# Swapping residues in an antibody Fv against a DapH/DapD/GlmU-related protein

The target is a DapH/DapD/GlmU-related protein from Actinomycetota, possibly a single domain of it.

Target sequence: MTSASIICRSKIIIGSRVLLGAGVIISDNPAHPIDAIPRRYLQPPRSSPSDHIVIEDDVFLGARVVVLPGVTIGAGSVIGAGSIVSASIPAGVVAAGVPAKTLRSLRSETEGLS

Starting Fv, with heavy (HC) and light (LC) chains each numbered sequentially: VH: EVQLVQSGAEVKKPGASVKVSCKASGYTFTNHFFSWVRQAPGQRLEWMGYILDIIDKIKYNEKFTGRVTITRDTSASTAYMELSSLRSEDTAVYYCARGPDLGGENAGVGFQYWGQGTLVTVSS VL: DIQMTQSPSSLSASVGDRVTITCRASQDINDVLNWYQQKPGKAPKLLLYYASTLQSGVPSRFSGSGSGTDYTLTISSLQPEDFATYFCQQYYYAPDTFGGGTKVEIK

Modelled complex:
């Protein structure tokens, strides 16, 4: 049984046919200074459209990938296992690492069967 | 230690086919690209295609359209490249190579491991 | 296909010389470029990947620089074991394409 965690405080959009590896974490909840705010003030958690996460159609997230606030992962992209995605990823690429970097484009696919 | 061990040299006549194997030791096939590249005598290297197993993707160089087939047997940790309708211009050393890696601590390391090469000679 | 233009095609140098080899891509390849050393009868040996990252076990006299379309391999002080052919590879867009190589010969 594989599990992924989606931790949504504001907005997370996940497209069609997205595959999530075991232990994936998608969180739009940035570290914020809630602990630095005096306890005598009750304030709602801060959220911003810039913290929204978008995972477009046909994205593959490898096992234990972490997607951070404000990231858009473009359609058809593949994220290698164990990666930390701290910046948006273009469509149709393979990216990996801590932090994830684009390693190769998938867009120049050969037409035909081979 | 990662090793890529290829099948032995081959001598073929024009019009025949050749199938080169590349056995990888001691790990999974799924966290990296796996590529085939050839080098004709005195020429630059020429990419033939790759396999990326985690998304079941194989990509070929259009130069070889219809002649090259890349396959794998994941349980045997072995990749194969078959080239058909051989011509004298196909005389080359054929290499398998692993990379770039997608695995966490090795992510982004590119083409670190190469097979020893397989000489294919096509002569009439 | 992305054309990789490598220069020079050959050079003669002495032990201790600084050697510079360039590759130019016909379009931006996002730093997705390797540098290799190859000796006769041997498989290519990876020197640098992602344009400037030194491969484990490669001496620090090898370095890479550049971005976009223009990339450079530098050997800061040539050693006897460095006489070989050097070439680049772009692998951002399929088909992967290789430079024509630079043969580094003893003077």
């Amino acid at each position: 049984m594989t599990s992924a965690s989606i931790i949504c405080r504001s907005k997370i959009i996940i497209g069609s046919r997205v595959l999530l590896g075991a232990g994936v974490i998608i969180s739009d909840n940035p570290a914020h200074p809630i602990d630095a705010i005096p306890r005598r003030y009750l304030q709602p958690p801060r959220s911003s459209p810039s913290d929204h996460i978008v995972i477009e159609d046909d994205v593959f997230l490898g096992a234990r990938v972490v997607v951070l606030p404000g990231v858009t992962i473009g359609a058809g992209s593949v994220i290698g296992a164990g990666s930390i995605v701290s910046a948006s990823i273009p469509a149709g690429v393979v990216a990996a690492g801590v932090p994830a970097k684009t390693l190769r484009s998938l867009r120049s696919e050969t037409e035909g069967l081979s | 230690e990662v090793q890529l061990v290829q099948s032995g040299a081959e001598v073929k006549k024009p019009g025949a086919s050749v199938k080169v194997s590349c056995k990888a030791s001691g790990y999974t096939f799924t966290n990296h690209f796996f590529s085939w590249v050839r080098q004709a005598p005195g020429q630059r290297l020429e990419w033939m295609g790759y396999i990326l197993d985690i998304i079941d993707k194989i990509k070929y160089n259009e130069k070889f359209t219809g002649r090259v087939t890349i396959t794998r047997d994941t349980s045997a940790s072995t990749a194969y490249m078959e080239l058909s309708s051989l011509r004298s211009e196909d005389t080359a050393v054929y290499y398998c190579a692993r990379g770039p890696d997608l695995g966490g601590e090795n992510a982004g390391v590119g083409f670190q491991y190469w097979g020893q090469g397989t000489l294919v000679t096509v002569s009439s | 296909d992305i054309q990789m233009t490598q220069s020079p095609s050959s050079l003669s140098a002495s032990v201790g010389d600084r050697v510079t080899i360039t590759c130019r891509a016909s379009q931006d390849i996002n730093d997705v470029l390797n540098w290799y050393q190859q000796k006769p009868g041997k498989a290519p040996k990876l020197l640098l990947y992602y344009a400037s990252t030194l491969q484990s076990g490669v001496p620090s006299r090898f370095s890479g620089s550049g971005s976009g379309t223009d990339y450079t391999l530098t050997i800061s002080s040539l050693q006897p074991e460095d006489f070989a052919t050097y070439f680049c590879q772009q692998y951002y867009y399929a088909p992967d394409t290789f430079g024509g190589g630079t043969k580094v010969e003893i003077k």

All structures and binding outcomes here are computed, and none has been measured.

## 1. HC I58L, HC G108R, HC F111V

The predicted affinity conferred by HC I58L, G108R and F111V falls far below that of the starting design. Originally, HC Ile58 has no stable contact, while HC Gly108 and Phe111 graze target Leu103 and Arg104, respectively. The variant cannot be placed reliably, and such faint contacts do not explain the loss.

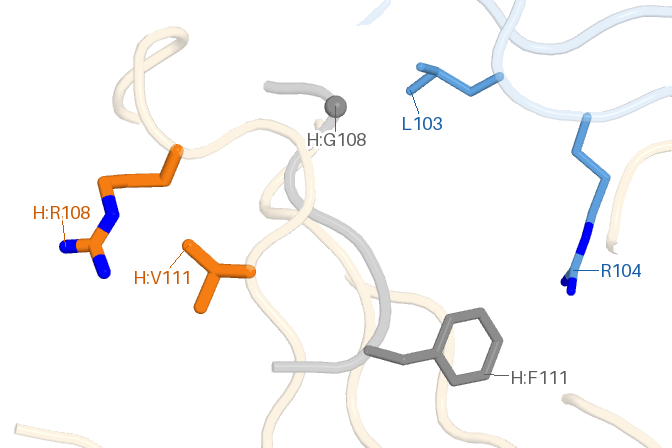
HC G108R and F111V, laid onto the earlier pose near target Leu103 and Arg104, with old side chains gray, new ones orange and target residues blue. Dashes in these pictures mark polar contacts in a single prediction; a bond that most other predictions lack is treated as absent in the text.

## 2. HC F33Y, LC N30S, LC Y92N

Put simply, HC F33Y with LC N30S and Y92N makes the modelled binder stick much less tightly than the starting design. HC Tyr33 adds a hydrogen bond to target Arg104 but gives up target Val94, and LC Ser30 loses a faint touch on target Thr102. LC Asn92 hydrogen-bonds to the target's Ser105 backbone but lacks the old ring's packing against Thr102, Arg104 and Ser105. The new polar bonds apparently cannot repay the lost packing.

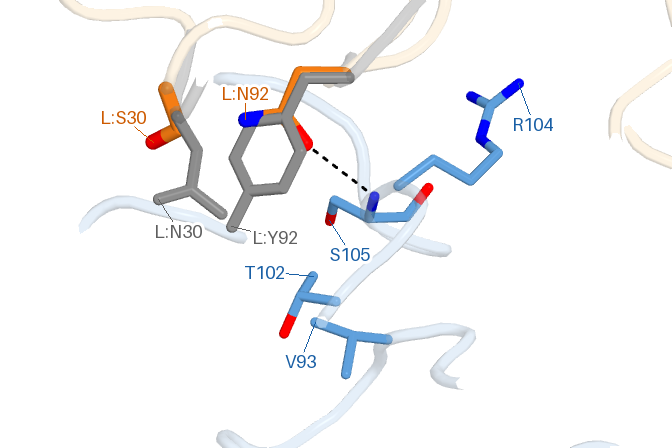
LC Y92N and N30S beside target Thr102, Arg104 and Ser105.

## 3. HC F33P, HC S35K, HC G104D

Once HC F33P, S35K and G104D are made, the binder is expected to grip far more loosely than the starting design. No dependable pose emerges. Proline removes the ring lying against target Val94 and Arg104, lysine puts a potentially repulsive charge near that arginine, and aspartate replaces a glycine skimming target Ala81.

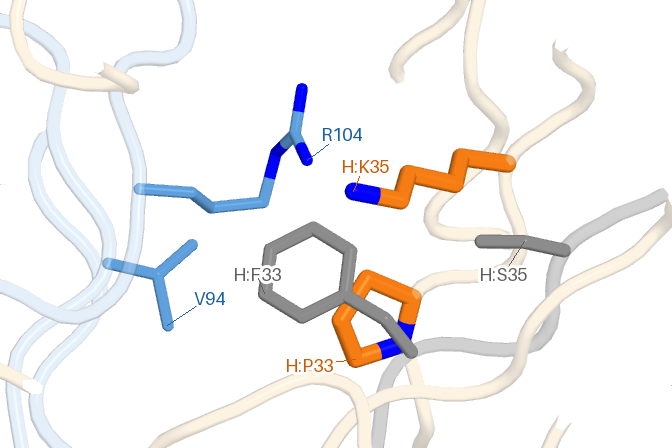
HC F33P and S35K with target Val94 and Arg104.

## 4. HC S35R, LC V32I, LC Y93N

By the model's reckoning, the variant with HC S35R, LC V32I and LC Y93N is a much weaker binder than the starting design. Its placement is uncertain. The swaps alter LC Val32, which meets target Leu103, and remove the LC Tyr93 ring from target Ser105. HC position 35 again turns positive near target Arg104, a plausible liability.

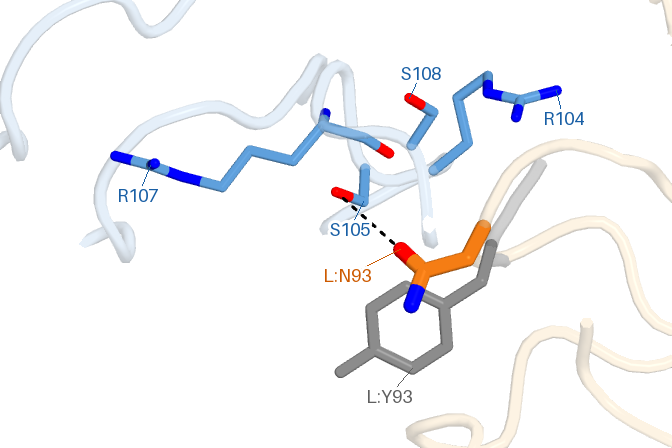
LC Y93N near target Arg104, Ser105, Arg107 and Ser108.

## 5. HC K57A, HC A107Y, LC A94L

Provided HC K57A, HC A107Y and LC A94L are present, the predicted hold loosens sharply relative to the starting design. HC Ala57 lacks the long chain that rested on target Leu106. The other swaps enlarge alanines that brush the target, HC Ala107 at Ala96 and Gly97 and LC Ala94 at Ser108. Crowding is possible, but there is no trustworthy pose to confirm it.

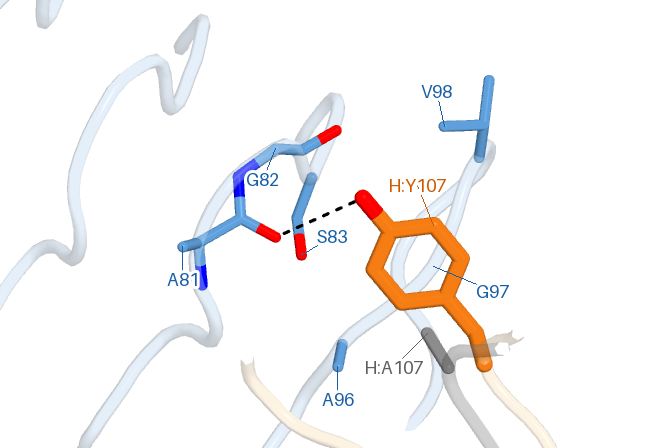
HC A107Y near target Ala81, Ala96, Gly97 and Val98.

## 6. HC I55A, HC K57F, HC K59L

When HC I55A, K57F and K59L are applied, binding should weaken greatly in the model. In the starting design, still the best design so far, HC Ile55 covers target Phe60 and Val78, HC Lys57 meets target Leu106, and HC Lys59 grazes target Ser108. The variant has no reliable pose, but shrinking the isoleucine probably sacrifices hydrophobic contact.

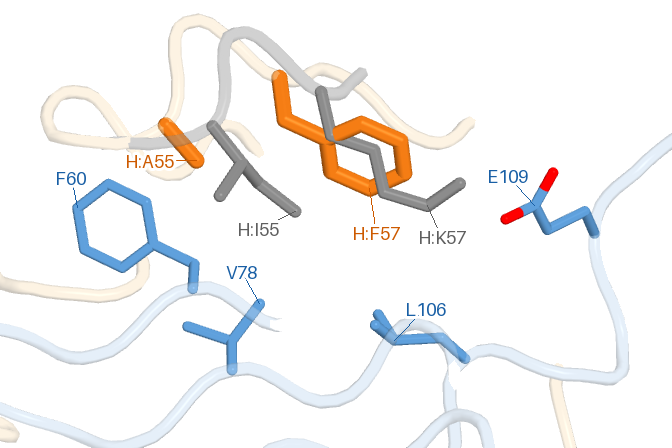
HC I55A and K57F, laid onto the earlier pose near target Phe60, Val78 and Leu106.

## 7. HC Y50E, HC G108I, LC Y50E

The computed affinity conferred by HC Y50E, HC G108I and LC Y50E trails that of the starting design. Both tyrosines trade packing for salt bridges, HC Glu50 with target Arg104 and LC Glu50 with target Lys101. HC Ile108 finds no lasting partner, and the pose shifts. Charges pay a price for shedding water, so these bridges may be worth less than the rings they replace.

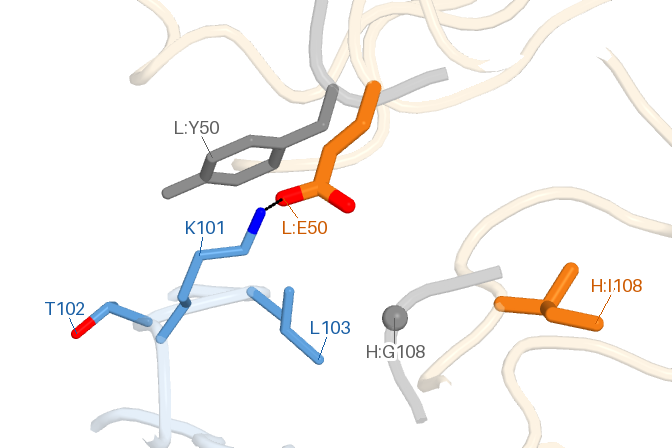
LC Y50E and HC G108I near target Lys101, Thr102 and Leu103.

## 8. HC F33E, LC Y91E, LC Y92W

Put simply, HC F33E with LC Y91E and Y92W is predicted to make the binder stick more tightly than the starting design. Both glutamates replace rings lying against target Arg104 and form salt bridges with it. LC Trp92 keeps the backbone bond to target Ser105 and extends the tyrosine's packing to target Val93 and Leu103. The pose shifts, bringing HC Val109 against target Leu103. Charge pairing and broader packing may both help. All three swaps carry forward into the best design so far.

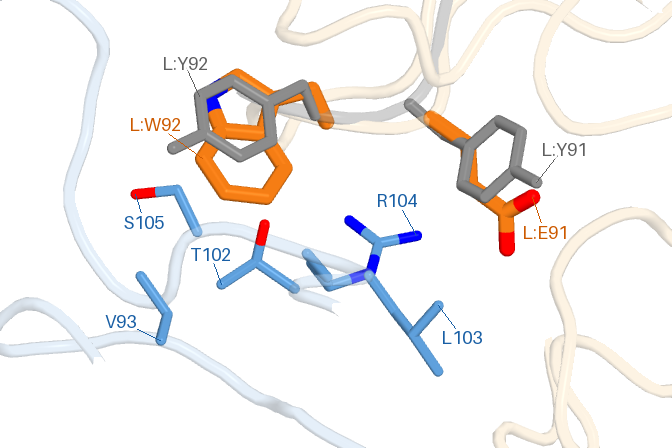
LC Y92W and Y91E against target Val93 and Thr102 through Ser105.

## 9. HC E105L, HC A107L, LC Y50N

Once HC E105L, HC A107L and LC Y50N are made, the modelled grip is far looser than that of variant 8. There, HC Glu105 touches target Val98, HC Ala107 sits against target Ala96, and LC Tyr50 spans target Lys101 and Leu103 while hydrogen-bonding to the Thr102 backbone. Asparagine probably cannot match that reach, though the new pose is too uncertain to tell.

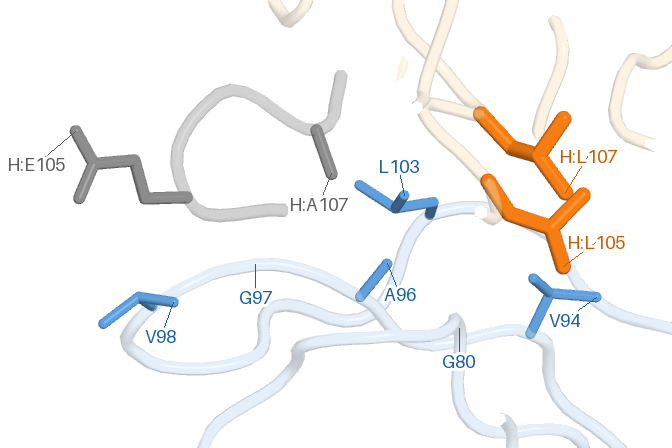
HC E105L and A107L, laid onto the earlier pose near target Ala96, Gly97 and Val98.

## 10. HC V109D, LC W92Y, LC Y93F

By the model's reckoning, the variant with HC V109D, LC W92Y and LC Y93F is a weaker binder than variant 8. HC Asp109 drops the valine's hydrophobic contact with target Leu103, and LC Tyr92 does not reach target Val93. LC Phe93 keeps target Ser105 and Glu109 but loses Arg107 and Ser108. Each swap trims packing, so the cost may be shared.

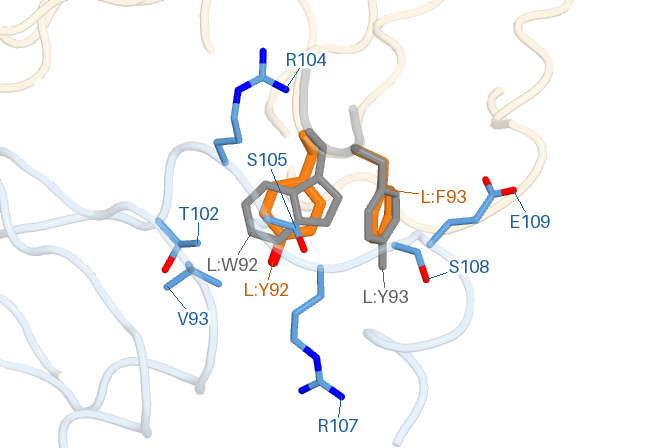
LC W92Y and Y93F near target Val93, Ser105 and Arg107 through Glu109.

## 11. HC D101I, HC G104K, LC W92F

Provided HC D101I, HC G104K and LC W92F are present, the hold is expected to loosen relative to variant 8. HC position 101 makes no stable contact either way. HC Lys104 loses the glycine's backbone hydrogen bond to target Ala81, perhaps because that bond needs a flexible loop. LC Phe92 exchanges target Val93 for Leu113.

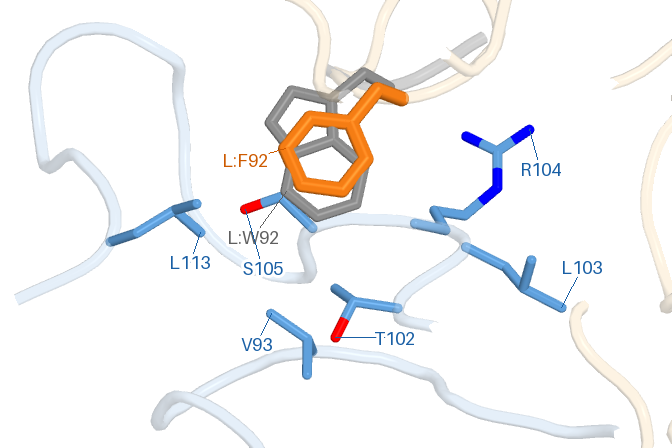
LC W92F among target Val93, Thr102 through Ser105, and Leu113.

## 12. HC Y50K, HC G104T, LC D96E

When HC Y50K, HC G104T and LC D96E are applied, predicted binding weakens greatly from variant 8. HC Lys50 replaces a ring against target Arg104 with a like charge. LC Glu96 loses the aspartate's salt bridge to that arginine, suggesting that length matters as well as charge. HC Thr104, like lysine before it, forfeits the bond to target Ala81.

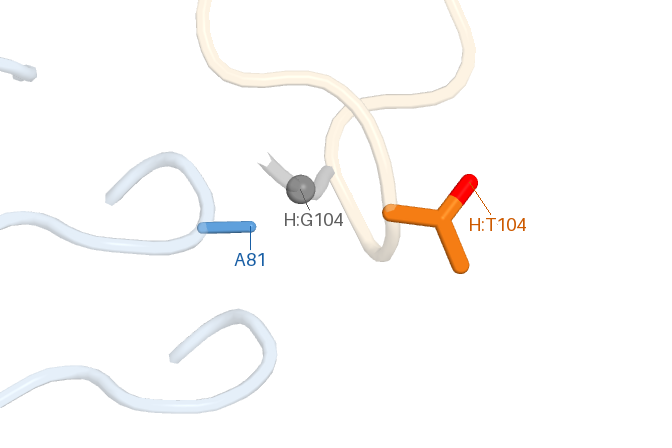
HC G104T near target Ala81, with the old binder laid onto the new pose.

## 13. HC E33F, LC E91S, LC W92L

The predicted affinity conferred by HC E33F, LC E91S and LC W92L exceeds that of variant 8. Both glutamate bridges to target Arg104 disappear, but HC Phe33 again lies against target Val94 and Arg104, while LC Ser91 makes only glancing contact. LC Leu92 gives up target Val93, Thr102 and Leu103, keeps Arg104 and Ser105, and gains Leu113. HC Lys57 also regains target Leu106. Better hydrophobic fit may outweigh the lost bridges, though no swap is isolated. This becomes the best design so far.

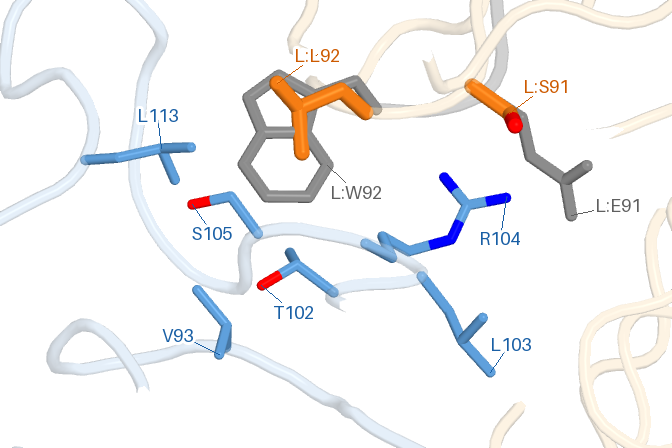
LC W92L and E91S near target Leu103, Arg104, Ser105 and Leu113.

## 14. HC L102R, LC Y50F, LC S91D

Put simply, HC L102R with LC Y50F and S91D makes the modelled binder stick far less tightly than variant 13. No convincing pose results. Arginine puts a charge where HC Leu102 met hydrophobic target Val94, a likely mismatch. The other swaps remove a hydroxyl beside target Lys101 and add an acid near target Leu103 and Arg104, with unknown separate effects.

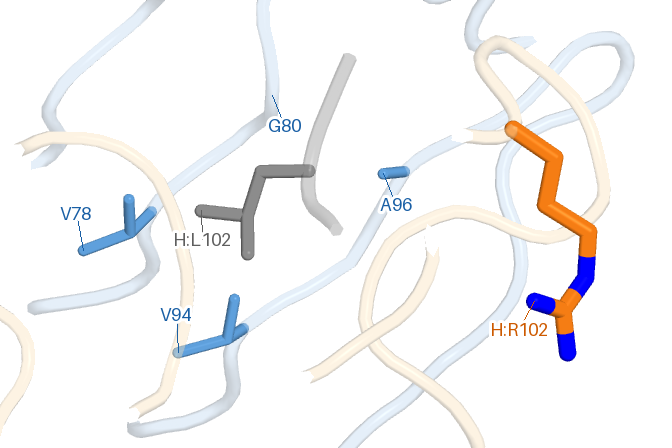
HC L102R, laid onto the earlier pose near target Val78, Gly80, Val94 and Ala96.

## 15. HC P100G, HC G108A, LC L92F

Once HC P100G, HC G108A and LC L92F are made, the binder is expected to grip more loosely than variant 13. HC Gly100 loses the proline's packing against target Leu103 and may slacken the loop, while HC Ala108 loses a faint touch on the same leucine. LC Phe92 adds target Thr102 and Leu103, but LC Ile2 and Gln27 let go of target Glu109.

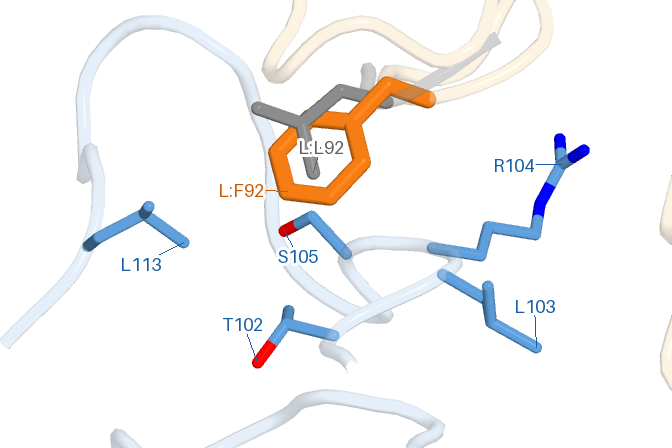
LC L92F against target Thr102 through Ser105 and Leu113.

## 16. HC I55A, HC A107T, LC Y50Q

By the model's reckoning, the variant with HC I55A, HC A107T and LC Y50Q is a weaker binder than variant 13. HC Ala55 loses target Val78 and Leu106, and HC Thr107 no longer brushes target Ala96 and Gly97. LC Gln50 trades packing against target Lys101 for a hydrogen bond to the Thr102 backbone, apparently too little to compensate.

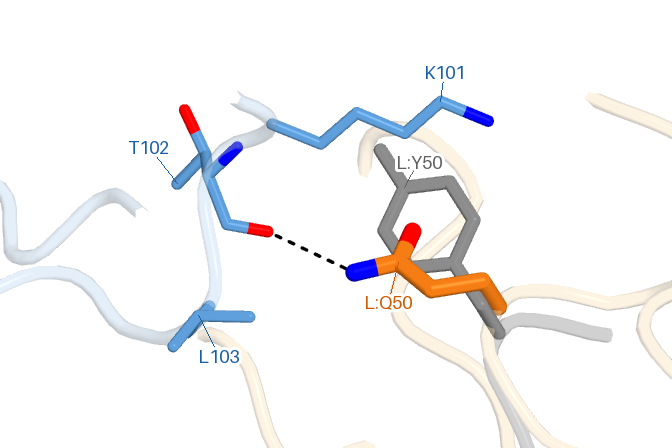
LC Y50Q beside target Lys101, Thr102 and Leu103.

## What this target wants from a binder

Variant 13 is the overall best, with a confidently modelled interface and better predicted binding than the start. Because HC Phe33 is restored, its only net swaps are LC Y91S and Y92L.

Final sequence: VH: EVQLVQSGAEVKKPGASVKVSCKASGYTFTNHFFSWVRQAPGQRLEWMGYILDIIDKIKYNEKFTGRVTITRDTSASTAYMELSSLRSEDTAVYYCARGPDLGGENAGVGFQYWGQGTLVTVSS VL: DIQMTQSPSSLSASVGDRVTITCRASQDINDVLNWYQQKPGKAPKLLLYYASTLQSGVPSRFSGSGSGTDYTLTISSLQPEDFATYFCQQSLYAPDTFGGGTKVEIK

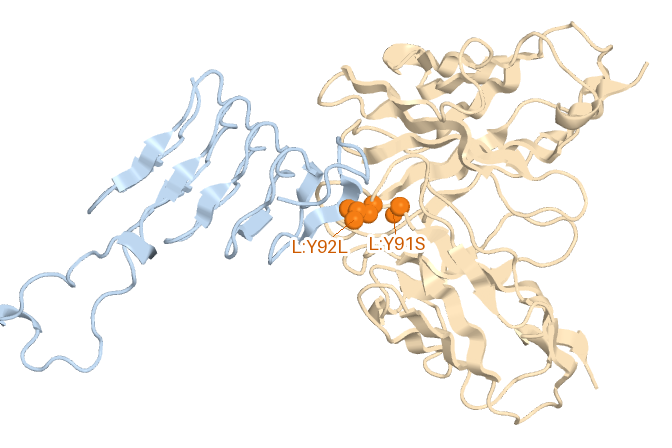
The whole final complex, with the target pale blue, the binder pale orange and side chains that differ from the start as orange spheres.

The predictions favor surrounding target Arg104 with aromatic rings at HC 33 and 50, an aspartate at LC 96 and a leucine at LC 92, whose backbone bonds to target Ser105. A small serine is accommodated at LC 91. They also favor hydrophobic HC Ile54, Ile55, Pro100 and Leu102 against target Phe60, Val78, Leu103 and Val94, respectively, with HC Lys57 along target Leu106. Tyrosine suits LC 50, beside target Lys101, and LC 93, along the target loop from Ser105 onward.

The predictions disfavor positive charges near target Arg104, shrinking HC Ile55, replacing LC Tyr50, and enlarging HC Gly104, Ala107 or Gly108. Added salt bridges give mixed results. Since every variant combines swaps, these preferences remain inferences about individual positions.